How can a small helical protein cover an oily patch while satisfying the charged and polar groups around it? That is the challenge at this site on an integrase from Microbacteriaceae, approached here with a 92-residue minibinder.

Target sequence: MHDHDREALAMFIDYQRAQNLAATTIANRRSILTTFARTTGTLVDCDPFTLRRYIGRDARITAGTRRTERGALTAFYTFLHDEGLRADNPALKLPVIRVPKGKPRPFTAEQIDTLLASGAYTRTRAMILLGYYQGFRVSSIAAVHGHDIDLVSQRIRTVVKGRKEVWFPLHPMIAELAATMPNDGYWFPARGGRAGHILPSSVTNLITRAKKRAEIAERKLTPHSLRHAFATDLLEEGVDIRVVQELLAHEHLSTTQIYTQVSEQRKDAGIRTLAARDIPTSSGRGAASIAA

Starting binder: MEAQFIELAKMHAELRNRFNKTLSLYKEGKKEEFKKSFEEFEKQAEEIKKFIKKIEKENKGKLSKEQNSYLPFVLAYIFLHVRFLKKKVESI

Every structure and outcome here is computed, with no affinity measurement behind it. Each round mutates the template, the best design so far. Residues cited with numbers below 100 belong to the binder, and those above 100 to the target.

Problem: In round 1, what do Ala13Lys in helix 1 and Leu80Phe in helix 3 do together?

Solution: The pair ranks higher and becomes the template. Leu80 touches the target's His171 and Leu247; the larger phenylalanine also reaches Pro169 and Phe230, plausibly filling a hydrophobic pocket better. Lys13 hydrogen-bonds to the backbone of Ser263, which alanine only grazes. This round alone cannot apportion the credit.

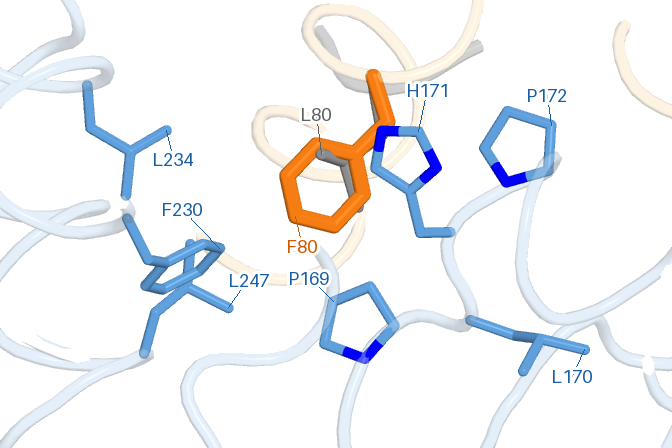
Leu80Phe near Pro169, His171 and Phe230, with the old side chain gray, the new one orange and target residues blue. Dashes in these pictures mark polar contacts in a single prediction; the text counts only contacts that most of the models share.

Problem: How does His81Asn, in helix 3, fare in round 2?

Solution: It is predicted to be very damaging. Both side chains touch the target's Pro172, but the binder shifts, and its Glu66 and Ser69 lose contact with Thr255. The histidine ring may help position the whole helix.

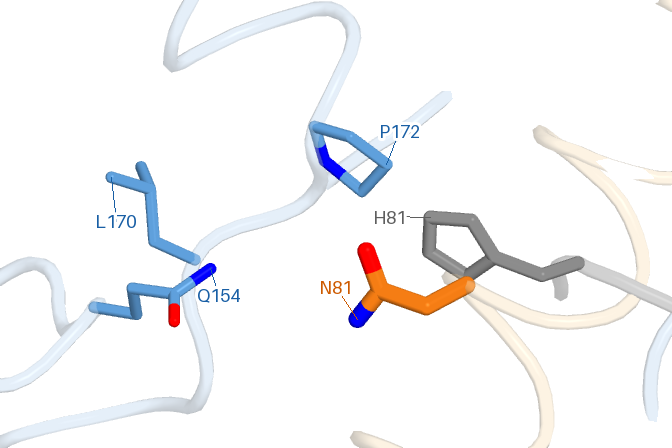
His81Asn beside the target's Gln154, Leu170 and Pro172.

Problem: What follows from Phe73His, on the same helix, in round 3?

Solution: The variant ranks lower. Phe73 lies against the target's Arg155, Phe168, Pro169, Thr256 and Thr260, whereas histidine retains only Pro169. A smaller, more polar ring seems unable to span this surface.

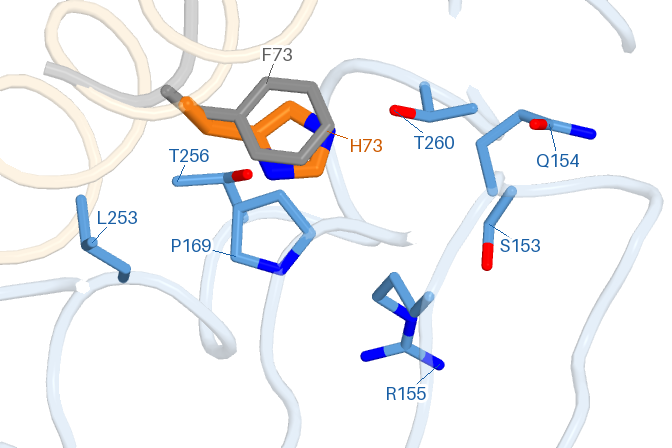
Phe73His among the target's Arg155, Pro169, Thr256 and Thr260.

Problem: Round 4 tries Phe79His, further along helix 3. What happens?

Solution: This mutation is expected to enhance affinity and joins the template. Histidine keeps phenylalanine's contacts with the target's Glu237 and Val239 but gives up Leu234, and the binder's Ser69 loses its hydrogen bond to Thr255. These losses do not explain the gain, though a polar ring may suit the acidic Glu237 better.

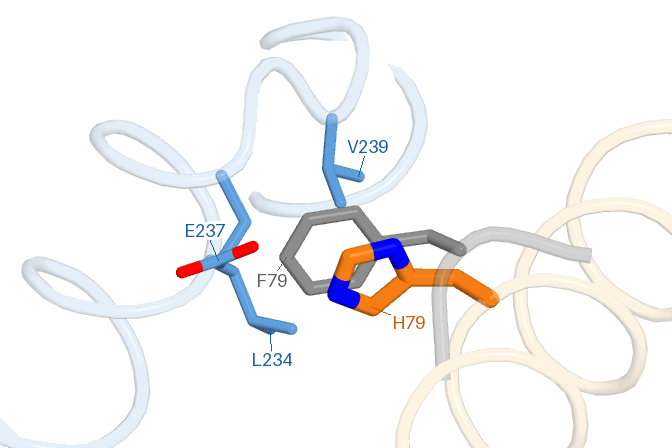
Phe79His beside the target's Leu234, Glu237 and Val239.

Problem: What is the effect of Ala76Leu, in the middle of helix 3, in round 5?

Solution: A weaker binder is expected. Alanine sits against the target's Pro169 and Leu247. Leucine adds Val243, but the binder moves, suggesting too little room for the extra bulk.

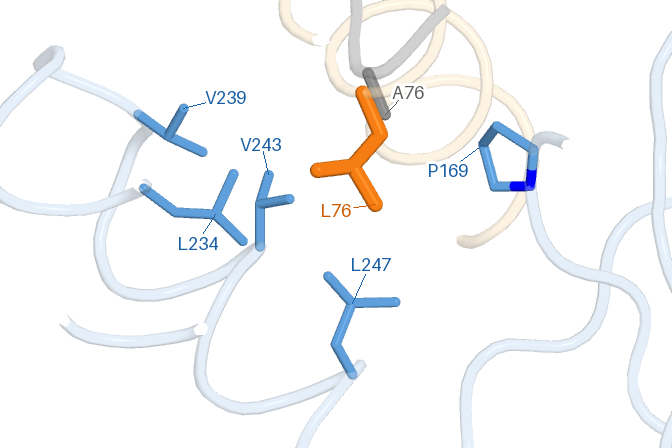
Ala76Leu among the target's Pro169, Val243 and Leu247.

Problem: Where does Lys13Gln, in helix 1, leave the design in round 6?

Solution: It is predicted to be tolerated, ranking about level, so lysine stays. In this template Lys13 has no lasting target contact, and glutamine finds none either. The binder's Phe5 and Gln67 lose touch with Tyr259 at no apparent cost.

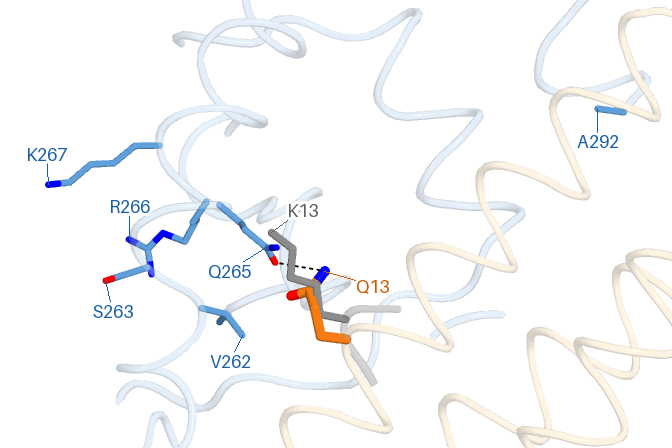
Lys13Gln near the target's Ser263, Arg266 and Lys267.

Problem: What does round 7 show for Phe84Ile, toward the end of helix 3?

Solution: It ranks far lower. Phe84 covers the target's Pro172, Met173 and Glu176, while the variant cannot be placed reliably on the target. Branched isoleucine probably cannot replace the ring's broad, flat face.

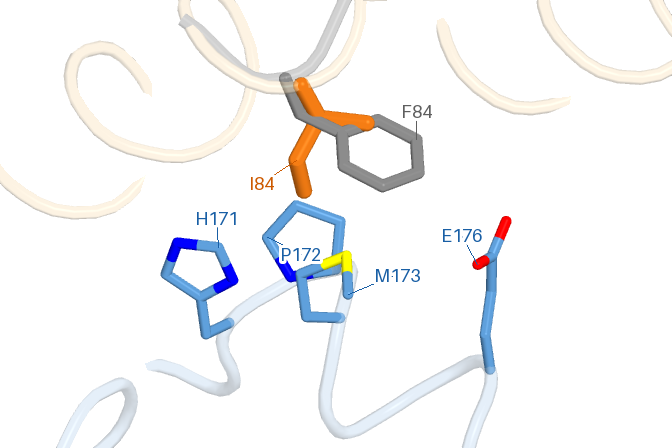
Phe84Ile, overlaid on the template's pose, near the target's Pro172, Met173 and Glu176.

Problem: In round 8, Phe80Tyr adds a hydroxyl group. With what result?

Solution: Affinity is expected to fall sharply. Tyrosine keeps the target's Pro169, His171 and Pro172 but loses Phe230 and Leu234. The likely cause is the cost of burying a polar group among hydrophobic side chains.

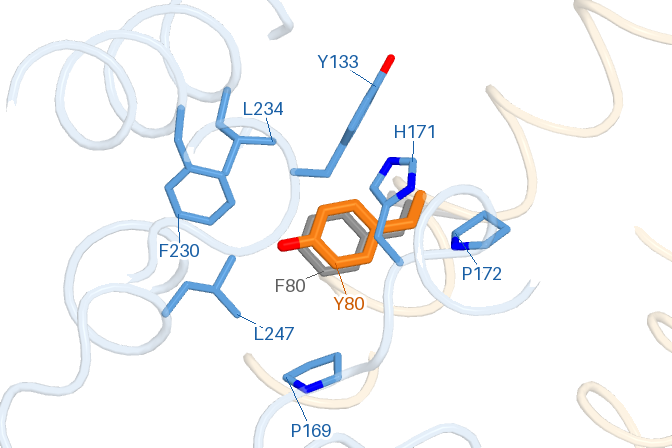
Phe80Tyr among the target's His171, Phe230 and Leu234.

Problem: How do Lys13Arg and, in helix 3, Pro72Gly perform in round 9?

Solution: Together they are predicted to be highly damaging. Arginine, unlike the lysine, lies against the target's Lys267, bringing two positive charges close. Pro72 rests on Val243 and Glu246, whereas glycine merely brushes Val243. The binder's Arg16 also loses its hydrogen bond to the Val152 backbone. Repulsion, lost packing or both could be responsible.

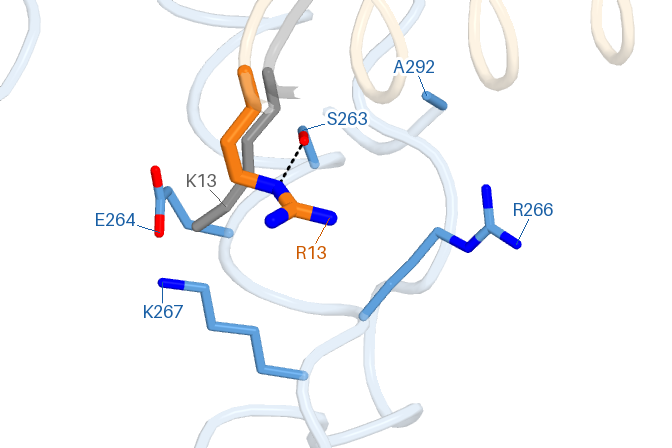
Lys13Arg near the target's Glu264, Arg266 and Lys267.

Problem: What happens when round 10 restores the starting residue with Phe80Leu?

Solution: The design ranks far lower. Leucine reaches only the target's His171 and Leu247, giving up Pro169, Pro172, Phe230 and Leu234. Because this mutation stands alone, it supports a real contribution from Phe80 in round 1.

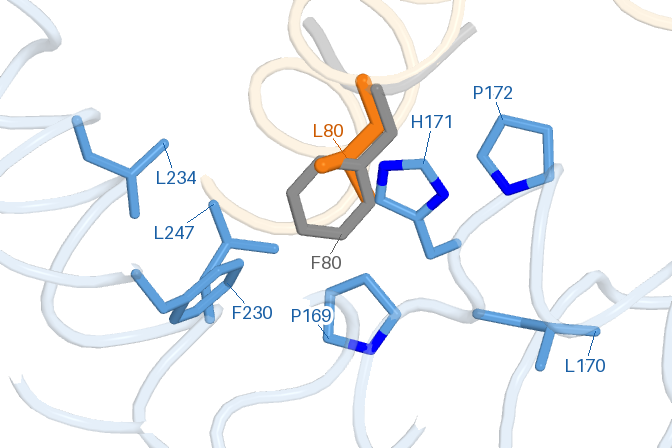
Phe80Leu among the target's Pro169, His171, Phe230 and Leu247.

Problem: Round 11 combines Ala76Val and Phe84Leu. How does the pair compare?

Solution: It is expected to be a much weaker binder. No dependable binding arrangement emerges, so the new contacts are unknown. Valine may crowd the target's Pro169 and Leu247, and leucine may cover Pro172 and Met173 poorly, but their effects cannot be separated.

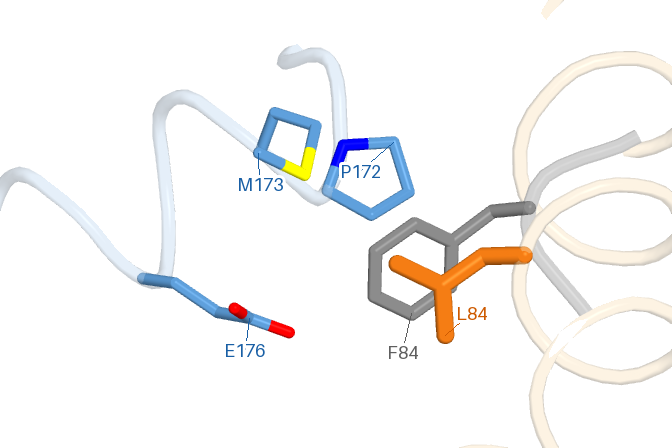
Phe84Leu beside the target's Pro172, Met173 and Glu176.

Problem: What does Glu56Trp, in helix 2, bring in round 12?

Solution: The ranking is essentially unchanged, and glutamate stays. A salt bridge with the target's Arg242 gives way to tryptophan lying against that arginine, and the binder shifts. One interaction may roughly compensate for the other.

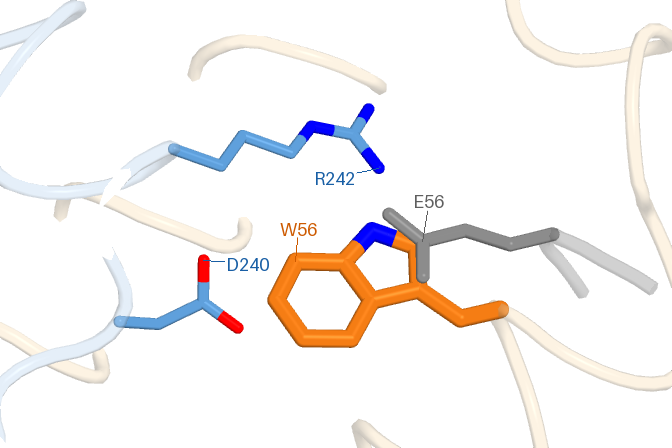
Glu56Trp near the target's Asp240 and Arg242.

Problem: What comes of Lys65Ile with Phe80His, both in helix 3, in round 13?

Solution: The combination is predicted to be severely damaging, and its placement on the target is uncertain. Lys65 only skims the target's His252, while Phe80 is extensively engaged. A polar ring in that pocket is the likelier cause, although neither mutation is tested alone.

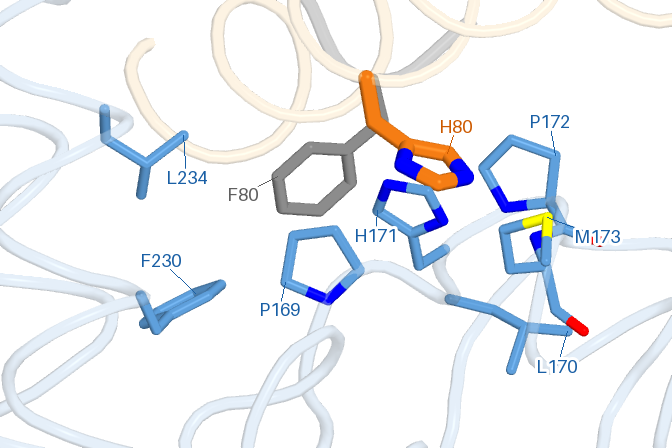
Phe80His, overlaid on the template's pose, among the target's His171, Phe230 and Leu234.

Problem: How does the design respond to Pro72Tyr in round 14?

Solution: The mutation is predicted to be advantageous and is carried forward. Tyrosine keeps the target's Val243 and Glu246 and adds Arg242. Elsewhere, the binder's Arg16 gains a salt bridge with Glu264, and Ser69 a hydrogen bond to Glu246. The ring probably covers more surface, and removing proline may steady helix 3.

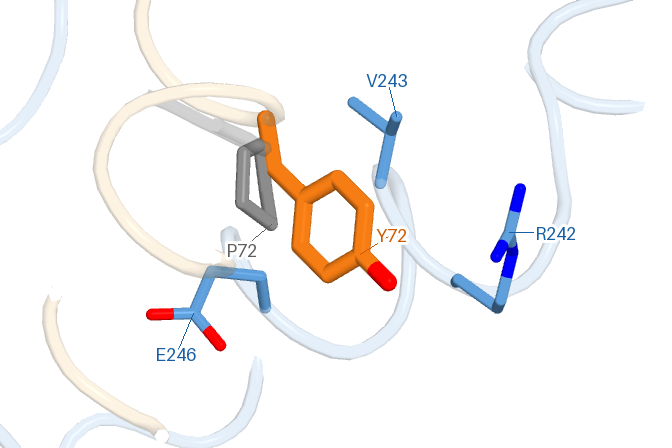
Pro72Tyr beside the target's Arg242, Val243 and Glu246.

Problem: What does Phe73Trp do in round 15?

Solution: It is expected to reduce affinity. Tryptophan keeps phenylalanine's partners and adds the target's Trp167, but the binder shifts and its Arg16 loses Val152, Ser153 and Gln154. The larger ring apparently gains local contact at the expense of overall fit.

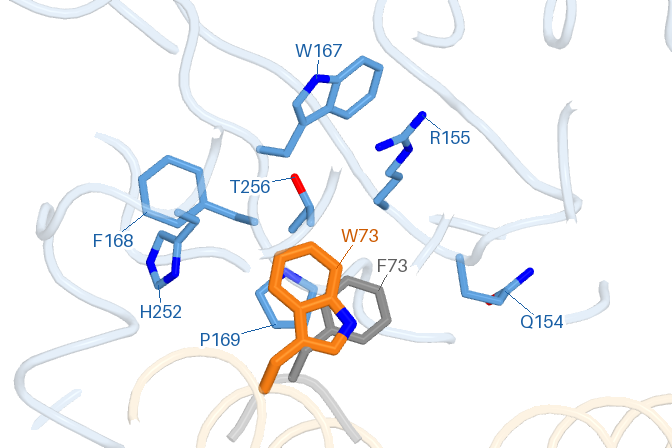
Phe73Trp among the target's Arg155, Trp167, Phe168 and Pro169.

The best design is the template from round 14, carrying Ala13Lys, Pro72Tyr, Phe79His and Leu80Phe. It ranks far higher than the start, and its interface is predicted with confidence.

Final binder: MEAQFIELAKMHKELRNRFNKTLSLYKEGKKEEFKKSFEEFEKQAEEIKKFIKKIEKENKGKLSKEQNSYLYFVLAYIHFHVRFLKKKVESI

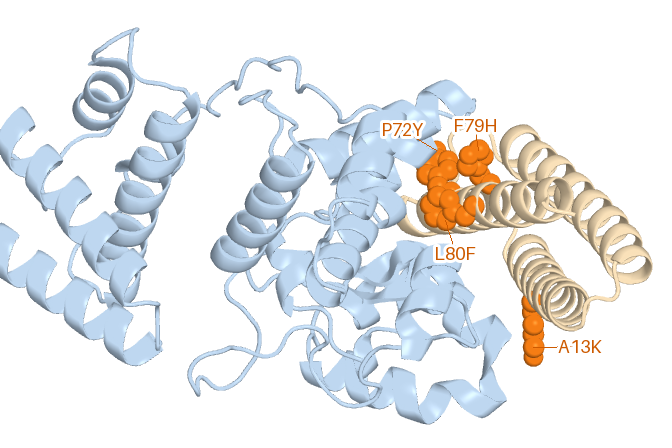
The final complex, with the target pale blue, the binder pale orange and side chains that differ from the start as orange spheres.

Against this target, the predictions favor an interface carried by helix 3. Phenylalanine suits position 80 in the pocket by Phe230 and Leu234, position 84 over Pro172 and Met173, and position 73 against Phe168 and Pro169. Alongside them, the preferred residues are a small alanine at 76, histidine at 81 and tyrosine at 72.

At the rim, polar partners are favored: the binder's His79 and Arg83 meet Glu237, Ser69 meets Glu246, and Arg16 meets Glu264 and the Val152 backbone. Positions 13 and 56 allow some variation. The predictions argue against polar rings at 73 or 80, aliphatic replacements at 80 or 84, and extra bulk at 73 or 76.